Designing a minibinder against a Saccharothrix LuxR-type domain

An arginine stands out at this site, set among alanines, leucines and glutamates near the target's C-terminus. The target is an HTH luxR-type domain-containing protein from an unclassified Saccharothrix, and the sequence may be just one domain of it.

Target: MIAETAGTGSHENAPEDAKSPALSQREEQVLRHVARGLTHGQIARILGISQHTVDTYIKRIRTKMTLGNKAELTRAALEYEAALT

Starting binder, 89 residues: PSPAENRARAREKLRAVVRLASPLIDGKPISPEEMDRRFSRIESLIDQMSGISPRAVGILEMLARQLRESGETERADILLAKVRAKAAQ

All structures and binding outcomes here come from computer predictions, not measurements. The binder meets the target through its helices 1 and 3. Each step edits the baseline, meaning the best binder so far, and is compared with it.

Step 1. The edits are S22D and K28R. In helix 1, S22 rests against target R75 and hydrogen-bonds to target E79, while loop residue K28 has no lasting contact. With both edits, the binder is predicted to bind much less strongly. No reliable pose emerges. Aspartate may be repelled by E79, though K28R could also contribute.

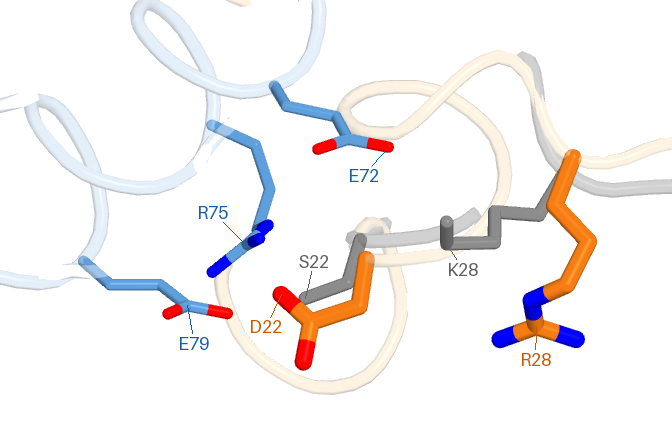
S22D and K28R on the earlier pose near target E72, R75 and E79, with old side chains gray, new ones orange and target residues blue. Dashes in these pictures mark polar contacts in a single prediction; the text counts only contacts that most of the models share.

Step 2. I25K replaces a helix 1 isoleucine that lies against target T74 and R75. Predicted binding comes out far weaker than for the baseline, and the model cannot place the binder confidently. Lysine probably trades away useful nonpolar packing while bringing a positive charge up to R75.

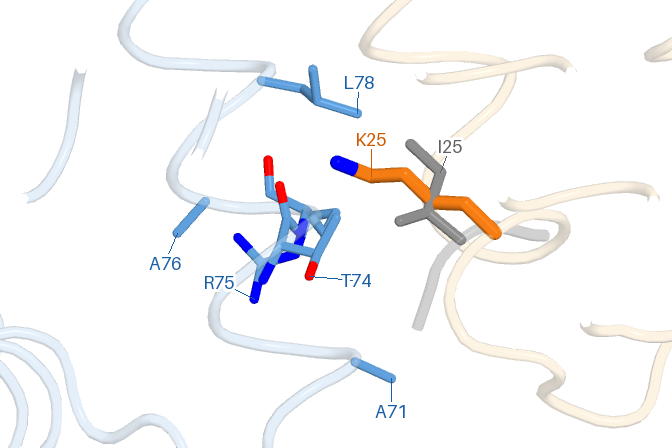
I25K on the earlier pose, with target T74, R75 and L78.

Step 3. S50N changes a loop and S70A changes helix 3, where neither serine steadily touches the target. The pair sends predicted binding up, and both edits enter the baseline. The new residues also stay off the target, but binder R55 gains a hydrogen bond to the backbone of target T85. Alanine favors helices, so the benefit may be indirect, though neither edit can be credited alone.

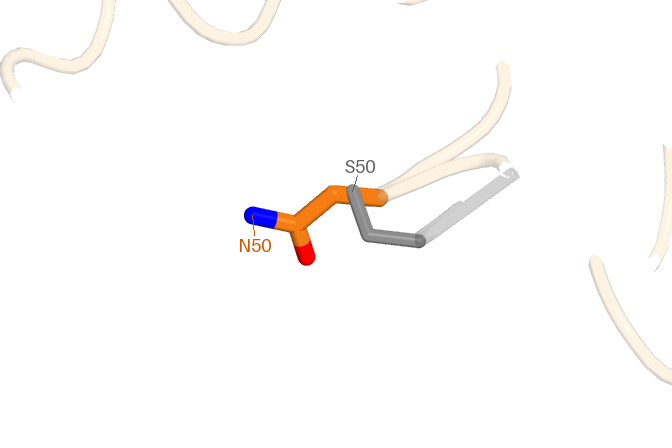
S50N, with no target residue close enough to draw.

Step 4. L14R swaps a helix 1 leucine that leans on target A82. Following this edit, the modelled complex is more stable, so R14 is kept. It still touches A82 and adds hydrogen bonds to the backbone of target A82 and L84. Binder R11 picks up target A83, while binder D26 loses target E72. A helix's C-terminal end exposes backbone carbonyls, which likely explains why a long, positive hydrogen-bond donor suits this spot.

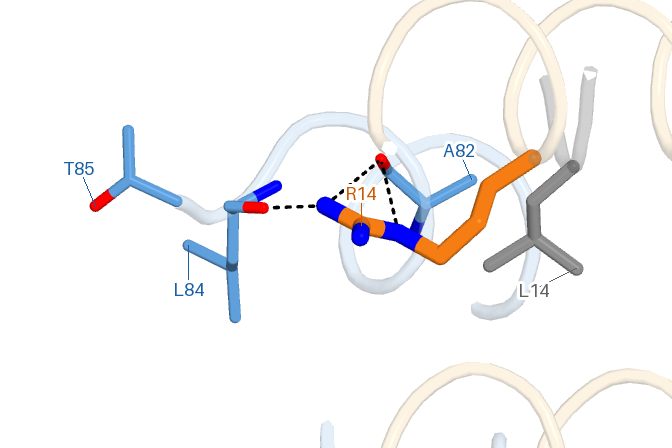
L14R beside target A82, L84 and T85.

Step 5. R14I removes the arginine bonded to the target's A82 and L84 backbone, and I59R replaces a helix 3 isoleucine touching target E81 and A82. Edited this way, the binder is expected to bind far less strongly, and its position becomes uncertain. Isoleucine cannot supply those hydrogen bonds, and arginine may fit poorly against A82, even with E81 nearby.

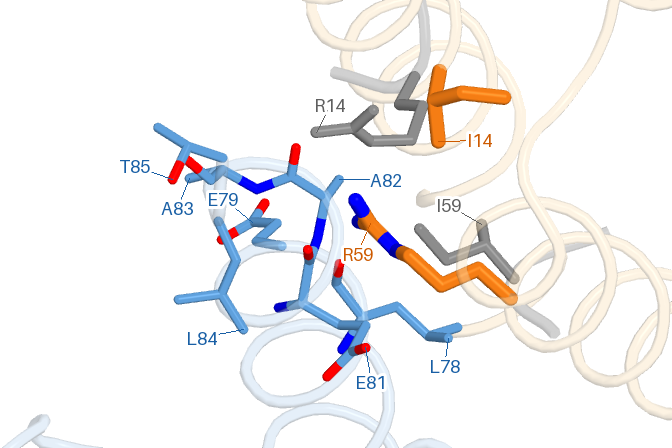
R14I and I59R on the earlier pose, with target L78, E79 and E81 through T85.

Step 6. K13L changes helix 1, and N50S restores the original loop serine. Neither old residue has a persistent target contact. Computed binding comes out much weaker than for the baseline, with no dependable pose. The contacts don't explain this.

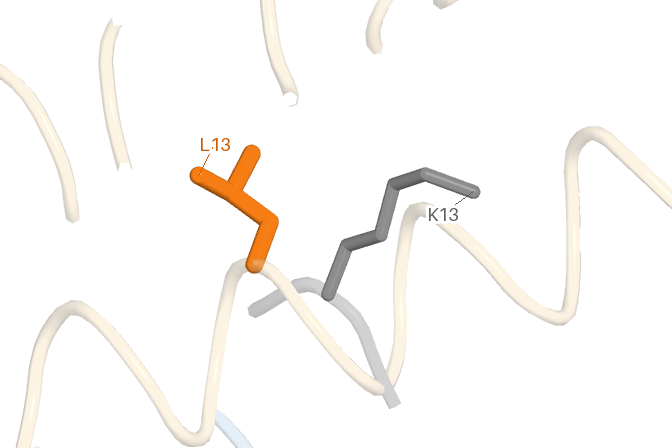
K13L on the earlier pose, with no target residue near enough to show.

Step 7. R15N and D26E both fall in helix 1, where R15 covers target A82 and A83 and D26 forms a salt bridge with target R75. Predicted binding drops sharply, and no clear pose is found. Asparagine is a poor helix former and an unlikely partner for alanines, while glutamate keeps the charge but changes its reach. Either could be responsible.

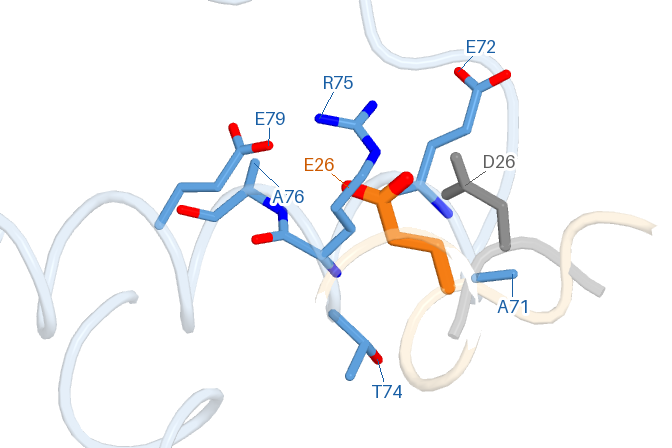
D26E on the earlier pose, with target E72, R75 and E79.

Step 8. R11M and R14L remove two helix 1 arginines. R11 touches target A83 and hydrogen-bonds to its backbone, and R14 bonds to the backbone on either side. The modelled complex is far less stable, with no trustworthy arrangement. This variant is simply the step 3 design plus R11M, and that design did dock, which suggests that R11 matters in its own right.

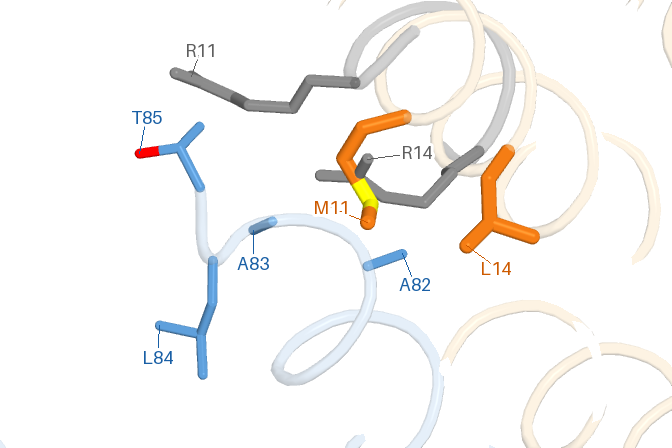
R11M and R14L beside target A82 through T85.

Step 9. I25Q replaces the isoleucine now nestled against target T74, R75 and L78. With glutamine there, the binder is predicted to bind much less strongly. It adopts a different pose, in which Q25 only grazes target M65. Since a neutral polar residue also does badly, lost hydrophobic packing looks a better explanation than charge alone.

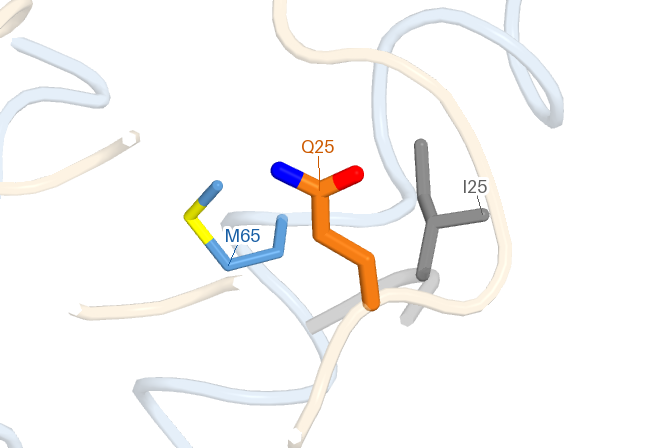
I25Q near target M65, with the old binder laid onto the new pose.

Step 10. R11E and R14A replace the two arginines that hydrogen-bond to the target backbone from A82 to L84. Expected binding comes out far below the baseline, and the model settles on no convincing pose. Both donors are gone, and glutamate probably sits badly near carbonyl oxygens and the target's terminal carboxylate.

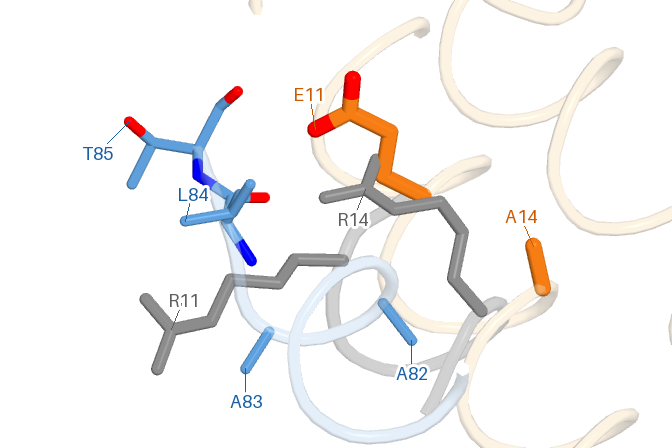
R11E and R14A on the earlier pose, with target A82 through T85.

Step 11. I25N and I59F change two isoleucines, the first against target T74, R75 and L78, the second against target E81 and A82. Predicted binding is down heavily, with no reliable docking. Asparagine fits the pattern of polar residues doing badly at 25, so we learn little about whether phenylalanine fits at 59.

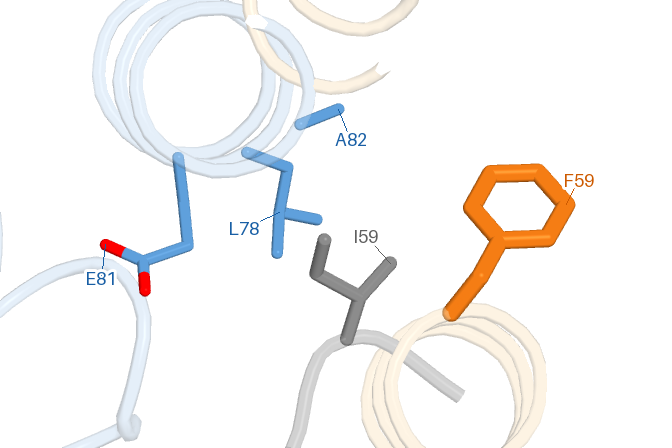
I59F on the earlier pose, with target L78, E81 and A82.

Step 12. R11Y replaces the arginine bonded to target A83, and Q66H changes a helix 3 glutamine that just brushes target T74. Following these edits, the computed complex is much less stable. Y11 still touches A83 but makes no hydrogen bond, and H66 remains marginal. Binder R65 also loses a hydrogen bond to the backbone of target R36. The missing bonds may account for the decline, though the edits can't be separated.

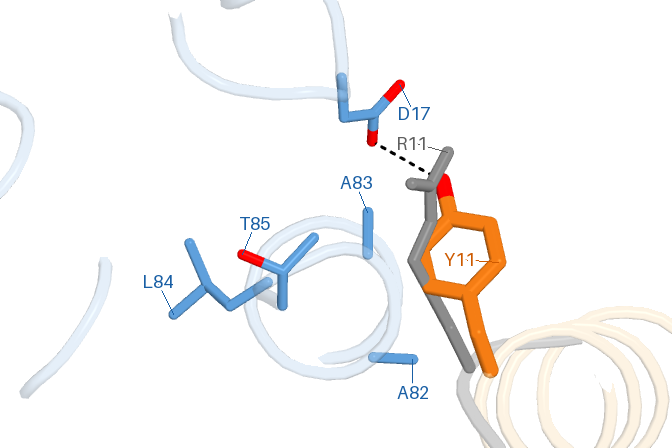
R11Y with target D17 and A82 through T85.

Step 13. D26V replaces the aspartate that lies against target R75 and pairs with its charge. The edited binder is expected to bind far less strongly, and it has no well-defined pose. Valine cannot form a salt bridge, which plausibly matters in this background.

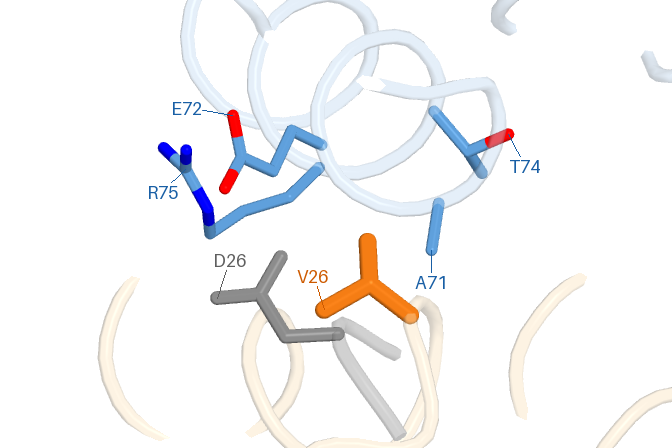
D26V on the earlier pose, with target A71, E72, T74 and R75.

Step 14. R15V is combined with D26V, changing the contact with target A82 and A83 as well as the R75 salt bridge. Predicted binding comes out stronger than for the baseline, and both edits are carried forward. V15 still covers the alanines, V26 lies against target E72 and R75, and binder R55 gains a hydrogen bond to the backbone of target L84. Only R15V separates this from step 13, so it makes the difference when V26 is present. Perhaps a compact nonpolar group seats better on the alanines, making the salt bridge dispensable. R15V is not tested alone.

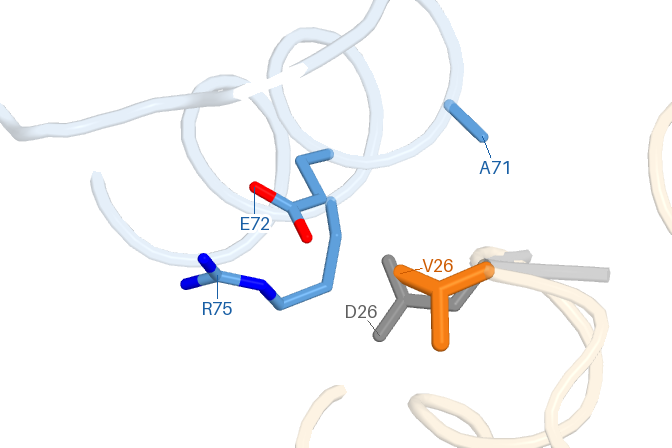
D26V beside target A71, E72 and R75.

Step 15. S2G changes a loop residue with no steady target contact, and S22D replaces the serine resting on target R75. Modelled binding falls steeply. G2 stays clear of the target, and D22 actually forms a salt bridge with R75, but binder R55 loses its bond to target L84. Nearby target E79 may offset the attraction, although S2G could play a part. A new salt bridge doesn't guarantee a better design.

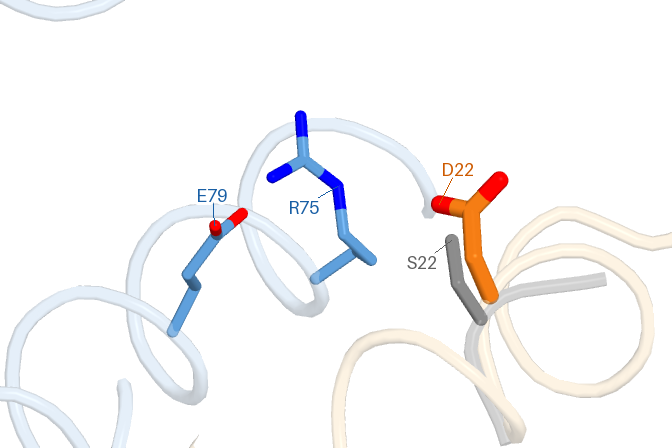
S22D with target R75 and E79.

Step 16. I25M and V26L alter neighbors that touch target T74 and R75, and target E72 and R75, respectively. The predicted complex is less stable, though the loss is smaller than in the other setbacks. M25 contacts R75 and L78 but leaves T74, while L26 contacts target A71 and E72 but leaves R75. Staying nonpolar probably preserves the docking, while the longer side chains fit less neatly.

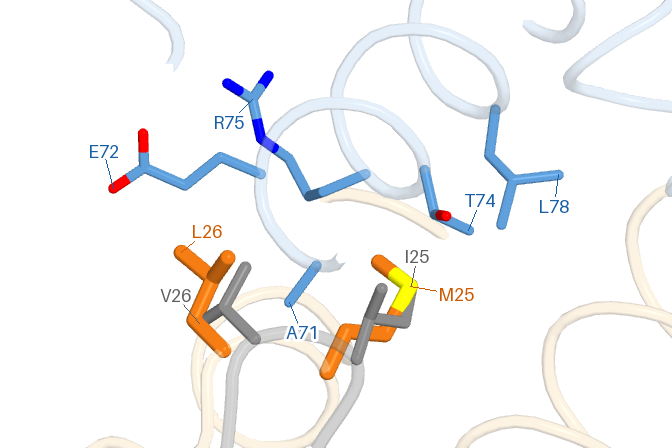
I25M and V26L with target A71, E72, T74, R75 and L78.

Step 17. R11S shortens the arginine now touching target A83 and T85, and S22E replaces the serine against target R75. With these edits, the binder is predicted to bind much less strongly, and no credible pose remains. Serine probably cannot reach the target's tail, and glutamate again puts an acid near target E79. Either may contribute.

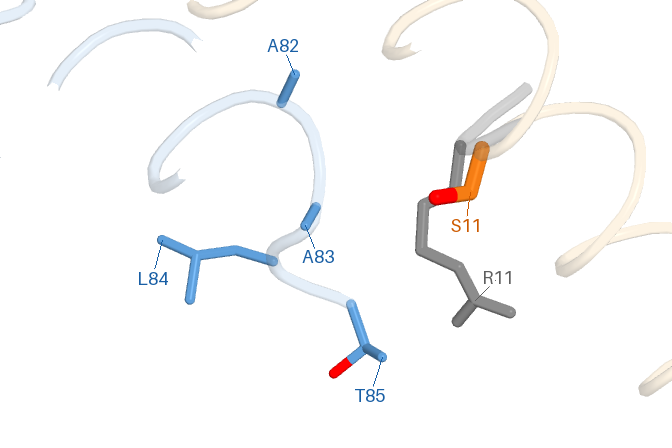
R11S on the earlier pose, with target A82 through T85.

The best design overall comes from step 14 and carries L14R, R15V, D26V, S50N and S70A. Its interface is modelled with confidence, and its predicted binding is far stronger than the starting binder's.

Final binder: PSPAENRARAREKRVAVVRLASPLIVGKPISPEEMDRRFSRIESLIDQMNGISPRAVGILEMLARQLREAGETERADILLAKVRAKAAQ

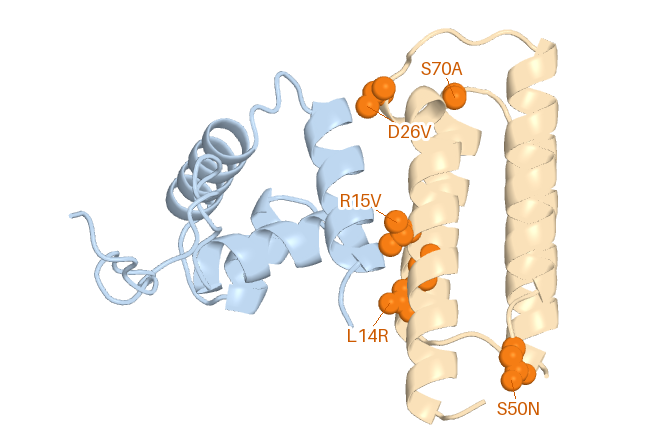
The final complex, with the target pale blue, the binder pale orange and side chains that differ from the start as orange spheres.

So what does this target want? At its C-terminal end, the predictions favor arginines: binder R14 bonds to the A82 and L84 backbone, R11 lies against A83 and T85, and R55 pairs with E81 while bonding to the L84 and T85 backbone. Along the target helix, they favor compact nonpolar side chains, with binder V15 on the alanines, I25 on T74 and R75, and V26 beside E72 and R75. Binder V18, I59 and M62 complete the packing, though V18, M62 and R55 are never varied and I59 changes only in paired edits.

The predictions argue against polar or charged residues at binder position 25, and against valine at 26 while R15 remains. With less certainty, since the evidence comes from paired edits, they also favor keeping R11, keeping a small neutral serine at 22 instead of an acid, and avoiding longer side chains at 25 and 26.